Scientist: The target is a YCII-related domain-containing protein from Bacteroidota: MKNYIIIFREPDGRRPDGRRPDGRQDSHTEAEITAHRENWSKWFAEWGAKGKLAGGSGLTLNGRIIKNGQTNEGIHYVGTEIVGGFLLLKAEDLDEATAIAASCPIYEFDGYAEVREMQQ

The starting minibinder is: SAAYRRSARQAVAKAGVDFIEQGFKDHKIDEGIKKRIEDTLAEFVAVADDPNGDDKEFGEVFQKLQAILAEDPKMKNAYAGLQVAYNMFMN

All structures and binding effects here are inferred by computation, not observed.

Is the target predicted to be bound less tightly after N77V and A85Y?

Colleague: Yes, far less tightly. In the binder's fourth helix, Asn77 rests against target Gly51, and Ala85 grazes target Phe44. The mutant has no reliable bound structure, so contacts cannot explain the loss. The starting design remains our template.

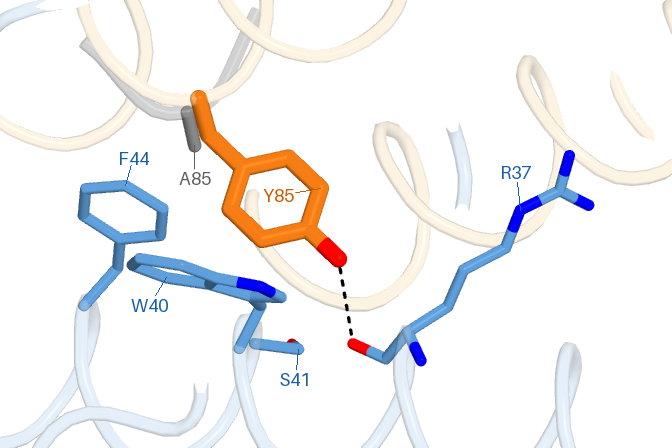
A85Y beside target Arg37, Trp40, Ser41 and Phe44, with the old side chain gray, the new one orange and target residues blue. Each close-up shows one of several predicted models, with close polar atoms joined by dashes; a bond that most other predictions lack is treated as absent in the text.

Scientist: Do Y4S and F89L give better predicted affinity than the template has?

Colleague: Yes, far better, and this becomes the template. In the binder's first helix, Ser4 keeps tyrosine's hydrogen bonding to target Arg37 but gives up its packing against Pro16, Ile33 and Arg37. In the fourth helix, Leu89 holds on to target Trp40 and Phe44 while losing Arg37, and binder Ala85 settles against Phe44. Smaller side chains may let the helices seat better, though neither mutation can be credited alone.

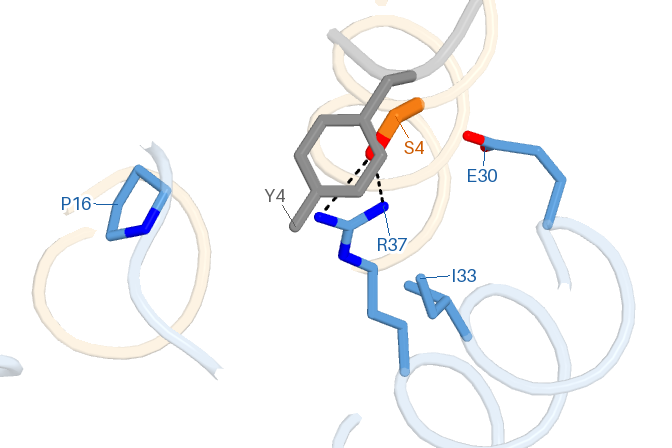
Y4S with target Pro16, Glu30, Ile33 and Arg37.

Scientist: Can you tell me whether A8Y improves or worsens modelled binding?

Colleague: It worsens it greatly. Ala8, in the binder's first helix, lies against target Arg37. Tyrosine also reaches target Pro16, but binder Ser4 loses its hydrogen bonding to Arg37. The ring probably crowds that arginine, and alanine stays.

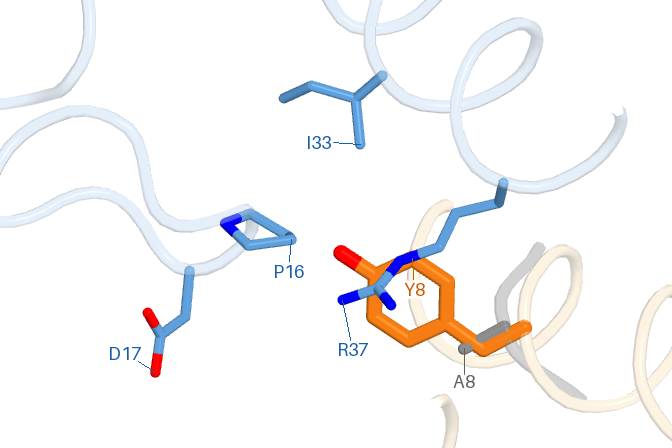
A8Y with target Pro16, Asp17, Ile33 and Arg37.

Scientist: Verdict on A80V?

Colleague: Beneficial, by prediction. Ala80, in the binder's fourth helix, only brushes target Leu53, whereas valine sits against Ala54 on the same strand. The larger nonpolar group plausibly closes a gap. Val80 joins the template.

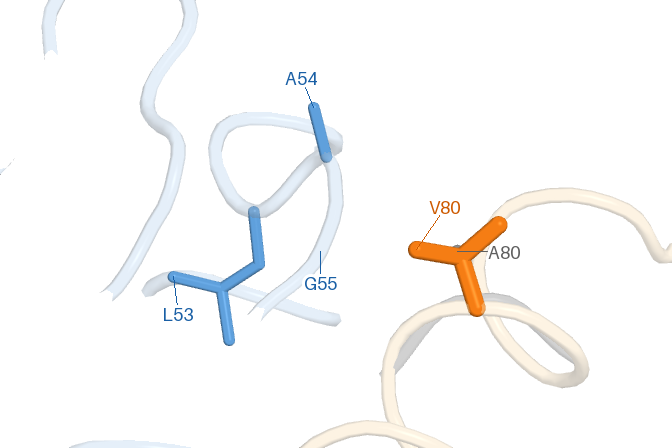
A80V with target Leu53, Ala54 and Gly55.

Scientist: Gain, loss or no change from A85T with L89K?

Colleague: A large predicted loss. Binder Ala85 and Leu89 both meet target Phe44, and the leucine also meets Trp40. The mutant cannot be placed with confidence, so its contacts are unknown. A hydroxyl and a charge may be costly to bury against those rings.

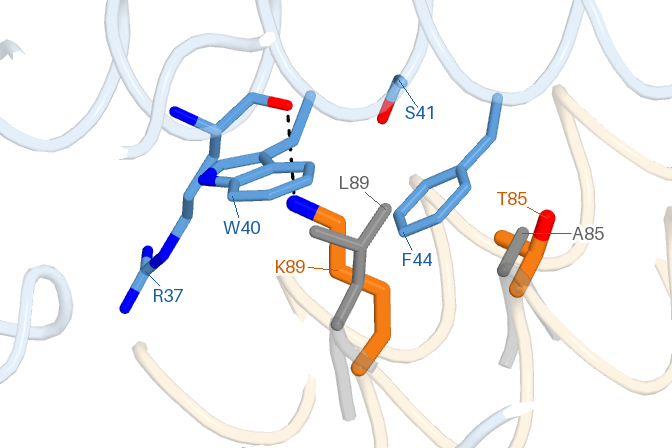
L89K and A85T with target Arg37, Trp40, Ser41 and Phe44.

Scientist: Would A11N with V84T hurt the binder's grip?

Colleague: Yes, it is expected to weaken sharply. In the binder's first helix, Asn11 keeps alanine's contacts with target Arg37 and Ser41 and adds packing against Ser41. In the fourth, Thr84 meets target Phe44 and Gly55, as valine does. Elsewhere, binder Ser7 and Ala15 lose hydrogen bonds to target Thr34 and Ser41, and binder Asn77 leaves target Gly51. Added bulk at 11 or polarity at 84 could be responsible.

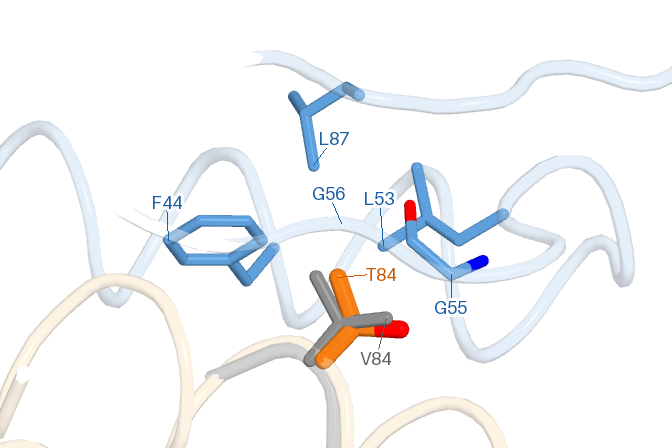
V84T with target Phe44, Leu53, Gly55 and Leu87.

Scientist: Will the target be bound less tightly after A15V and N77Q?

Colleague: Yes, much less tightly in the prediction. In the binder's first helix, Val15 still touches target Ser41 and adds Phe44, but loses alanine's backbone hydrogen bond to Ser41. Binder Gln77 trades packing against target Gly51 for hydrogen bonds to the backbone of Gly48 and Ala49. New hydrogen bonds need not mean a better fit, and the template stands.

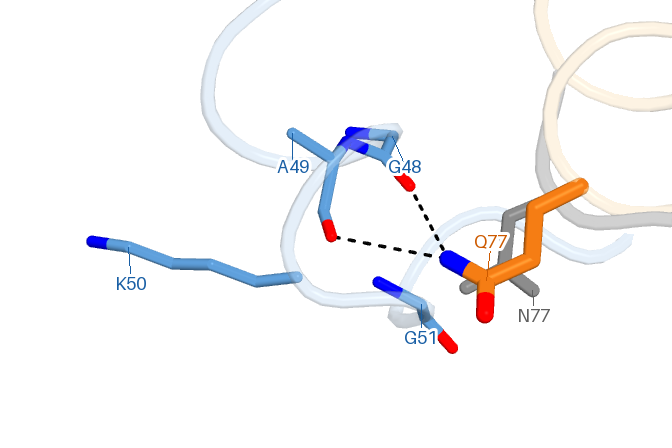
N77Q with target Gly48, Ala49, Lys50 and Gly51.

Scientist: Does L89V give better computed affinity than the template has?

Colleague: No, far poorer. Binder Leu89 lies against target Trp40 and Phe44, while valine only skims Phe44. Binder Asn77 also loses target Gly51. Valine is just as nonpolar in character but shorter and branched nearer the backbone, so reach and shape seem to matter here.

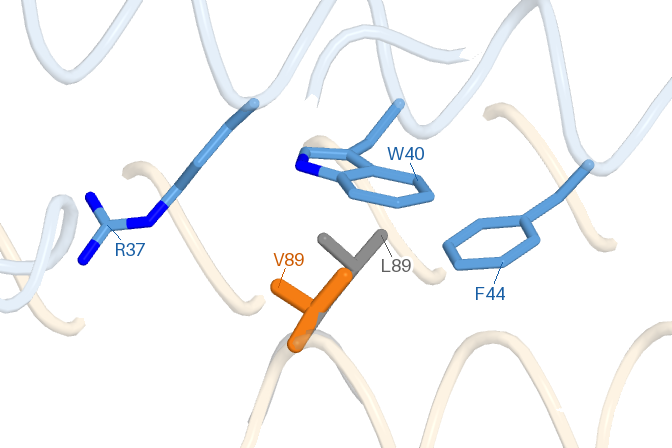
L89V with target Arg37, Trp40 and Phe44.

Scientist: Does K76R improve or worsen predicted binding?

Colleague: Neither; it looks neutral. Lys76, in the binder's fourth helix, sits near the similarly positive target Lys90, while arginine makes no lasting contact. That repulsion apparently costs little, and the template keeps lysine.

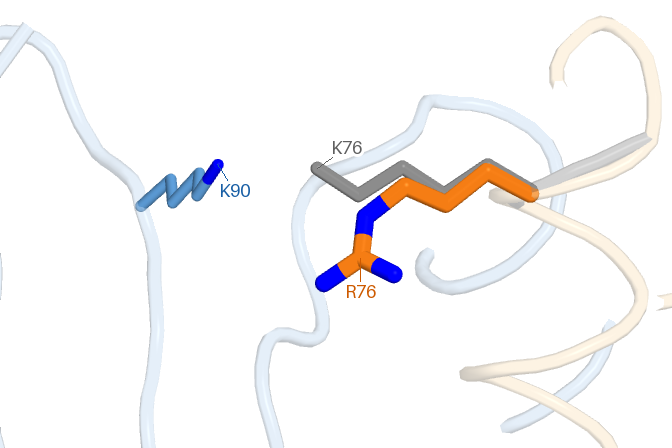
K76R with target Lys90.

Scientist: Verdict on F19L with N87R?

Colleague: Beneficial, as modelled, and both enter the template. In the binder's first helix, Leu19 keeps target Ala45 and Gly48 and exchanges Phe44 for Ala49. In the fourth, Arg87 loses asparagine's hydrogen bond to the backbone of target Gly56, but retains Ser57 packing and a backbone-to-backbone bond with Gly58. Binder Asn77 shifts from target Gly51 to Ala49. Leucine may suit that helix's small residues, but the two effects are not separated.

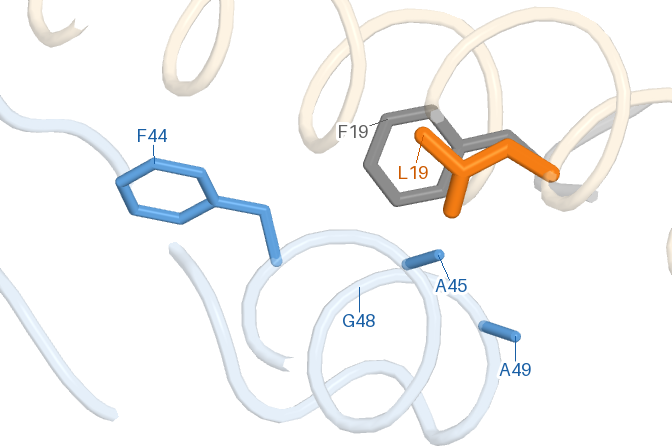
F19L with target Phe44, Ala45, Gly48 and Ala49.

Scientist: Gain, loss or no change from K14G?

Colleague: No real change is predicted. Lys14, in the template's first helix, has only a glancing contact with target Ser41, as does glycine. The side chain seems to contribute little here, and the mutation is not kept.

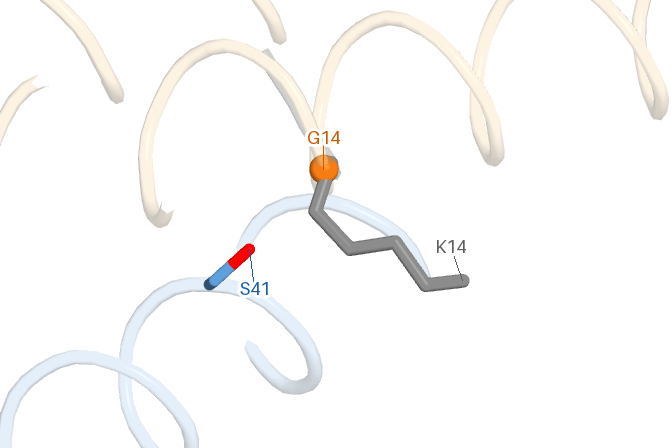
K14G with target Ser41.

Scientist: Would N77T with L89Y hurt the binder's grip?

Colleague: Yes, predicted binding is much weaker. Binder Asn77 touches target Ala49 and hydrogen-bonds to its backbone, whereas threonine only brushes that area. Binder Tyr89 meets target Arg37, Trp40 and Phe44, as leucine does in this template, and adds a hydrogen bond to the Arg37 backbone. Binder Lys76 moves away from target Lys90. Tyrosine may be too bulky, though either mutation could contribute.

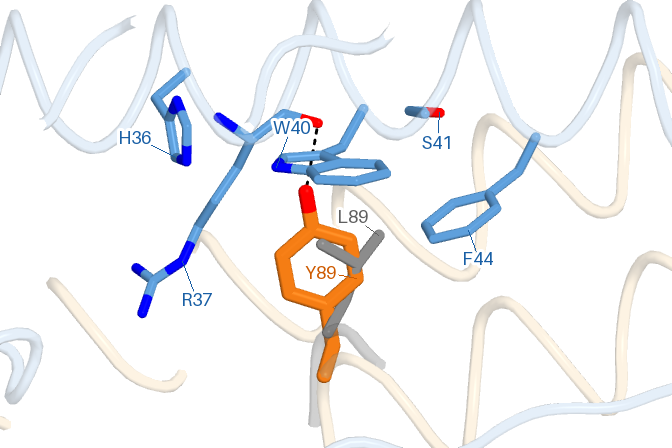
L89Y with target Arg37, Trp40, Ser41 and Phe44.

Scientist: Is the target expected to be bound less tightly after K76R and V80M?

Colleague: No, about equally tightly. Binder Arg76 again avoids target Lys90, and binder Met80 rests against target Ala54 just as valine does. Position 80 seems to have room for a longer nonpolar chain. The template is unchanged.

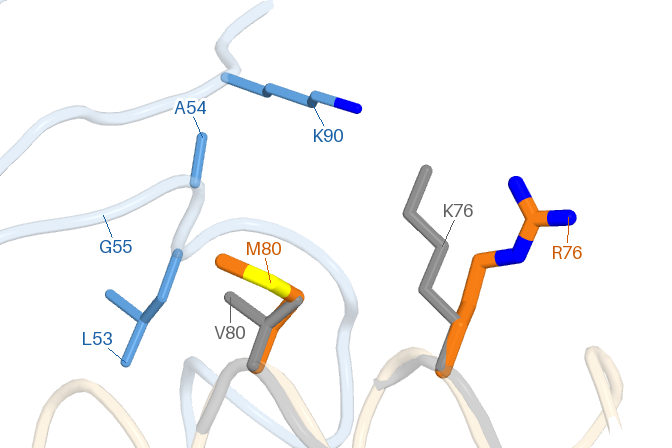
V80M and K76R with target Leu53, Ala54, Gly55 and Lys90.

Scientist: Do L19Y and V84M give better modelled affinity than the template has?

Colleague: No, far poorer. Binder Tyr19 swaps target Ala49 for Phe44 and hydrogen-bonds to its backbone. Binder Met84 keeps target Leu53 and Gly55 and reaches Gly56 and Leu87, but loses valine's contact with Phe44. Binder Asn77 also loses its packing with target Ala49. Together, the larger side chains may overfill the space around Phe44.

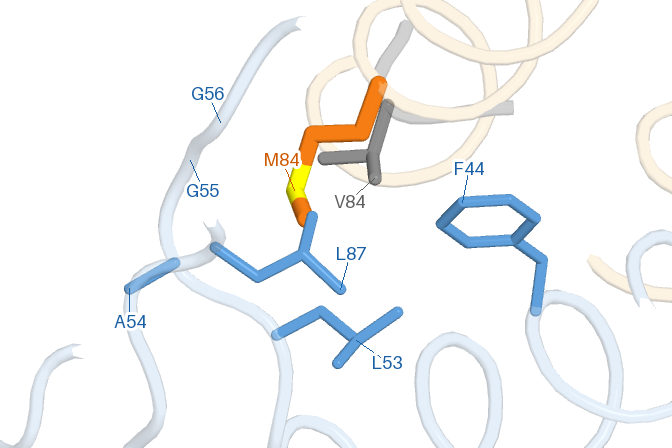
V84M with target Phe44, Leu53, Gly55, Gly56 and Leu87.

Scientist: Can you tell me whether A15V with R87N improves or worsens binding?

Colleague: Neither; the prediction is neutral, and the template stays. Binder Val15 again trades the backbone hydrogen bond to target Ser41 for contact with Phe44. Binder Asn87 regains the bond to target Gly56, while binder Asn77 loses packing against target Ala49. Since valine is tolerated here, N77Q may explain the earlier loss alongside A15V, although the backgrounds differ.

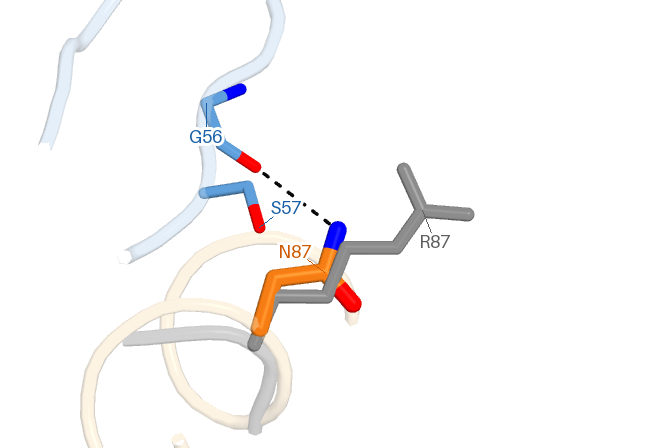
R87N with target Gly56 and Ser57.

Scientist: Verdict on A8D?

Colleague: Neutral, by computation, so alanine remains. Binder Asp8 keeps the packing against target Arg37 and forms salt bridges with Arg24 and Arg37, while binder Met88 loses target Leu87. The cost of stripping water from the charges may offset their attraction.

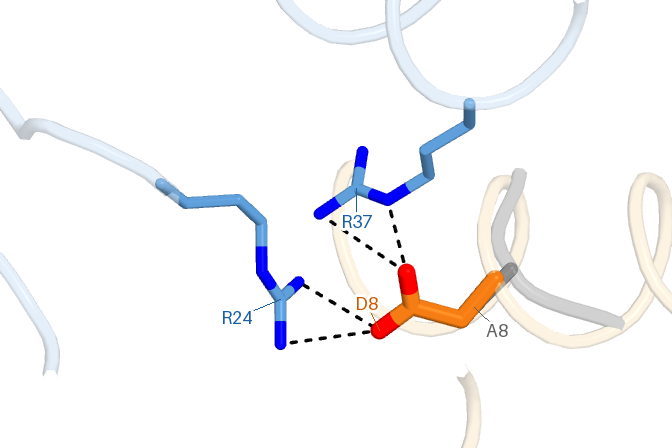
A8D with target Arg24 and Arg37.

Scientist: Gain, loss or no change from N77S?

Colleague: Essentially no predicted change. Serine gives up binder Asn77's packing and hydrogen bond with target Ala49, only grazing Gly48, Ala49 and Gly51. Asparagine stays, but its contacts look dispensable, which casts suspicion on L89Y in the mutant that also carries N77T.

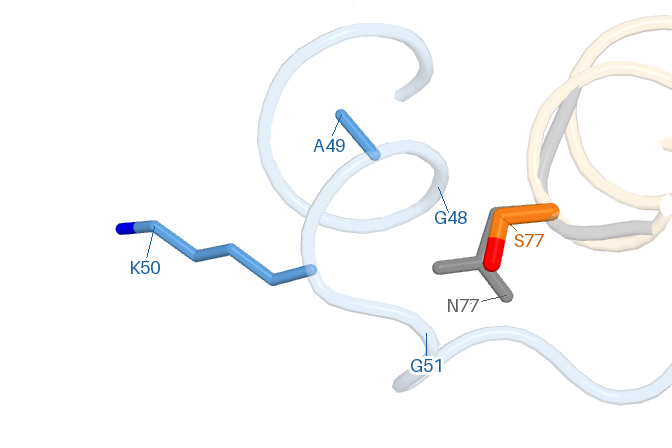
N77S with target Gly48, Ala49, Lys50 and Gly51.

Scientist: Would S4T with D26T hurt the binder's grip?

Colleague: No, binding is expected to hold steady. Binder Thr4 keeps its backbone hydrogen bond to target Arg37 but loses the side-chain one. Further along that helix, Thr26 drops aspartate's faint contact with target Ala49. Binder Ser7 gains packing against target Thr34, while binder Asn77 and Val84 lose theirs against target Ala49 and Leu53. Neither mutation is carried forward.

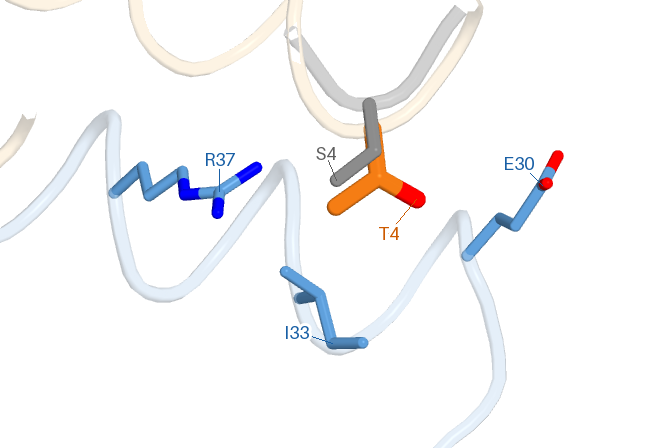
S4T with target Glu30, Ile33 and Arg37.

Scientist: Will the target be bound less tightly after S4N and S7A?

Colleague: No, about equally tightly, as modelled. Binder Asn4 preserves serine's hydrogen bonding to target Arg37, and nearby Ala7 replaces a hydrogen bond to target Thr34 with packing. Binder Asn77 and Met88 lose packing against target Ala49 and Leu87. These changes appear minor or offsetting, and the template holds.

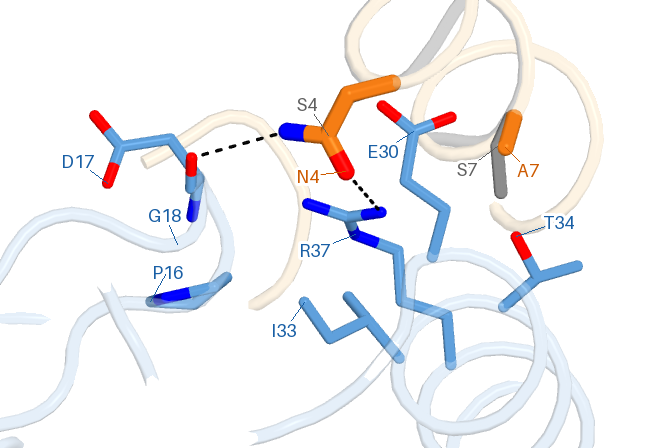
S4N and S7A with target Pro16, Glu30, Ile33, Thr34 and Arg37.

Scientist: Which design ranks best overall?

Colleague: The template carrying Y4S, F19L, A80V, N87R and F89L, which is predicted to bind far better than the start, with a confidently modelled interface: SAASRRSARQAVAKAGVDLIEQGFKDHKIDEGIKKRIEDTLAEFVAVADDPNGDDKEFGEVFQKLQAILAEDPKMKNAYVGLQVAYRMLMN

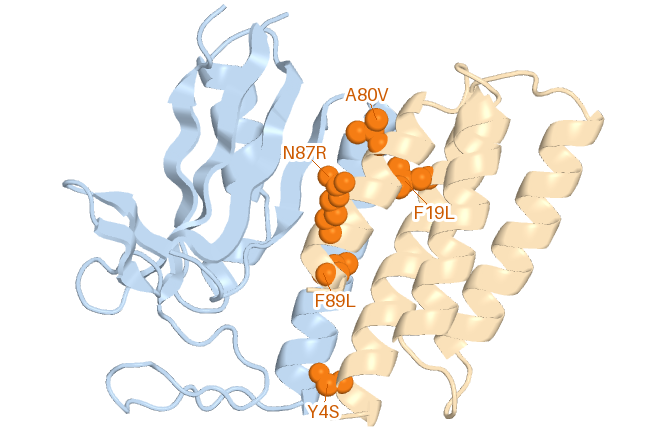
The whole final complex, with the target pale blue, the binder pale orange and side chains that differ from the start as orange spheres.

Scientist: What does this target want from a binder?

Colleague: The predictions favor a closely fitted nonpolar patch around target Phe44, made by binder Val84, Ala85, Met88 and Leu89, though Met88 is never varied. Position 89 does best with leucine, which also reaches target Trp40. Valine or methionine at binder position 80 extends the patch to target Ala54, and binder Arg87 pairs its backbone with target Gly58.

On the binder's first helix, they favor a small polar residue at 4 to hydrogen-bond with target Arg37, and compact residues at 8 and 11. Leucine at 19, favored together with Arg87, covers target Ala45, Gly48 and Ala49.

They disfavor tyrosine at binder position 8 and valine at 89. Paired mutations also caution against polar or bulkier replacements at 84, 85 and 89. Extra hydrogen bonds or salt bridges bring no dependable predicted gain; side-chain size and fit appear to matter more.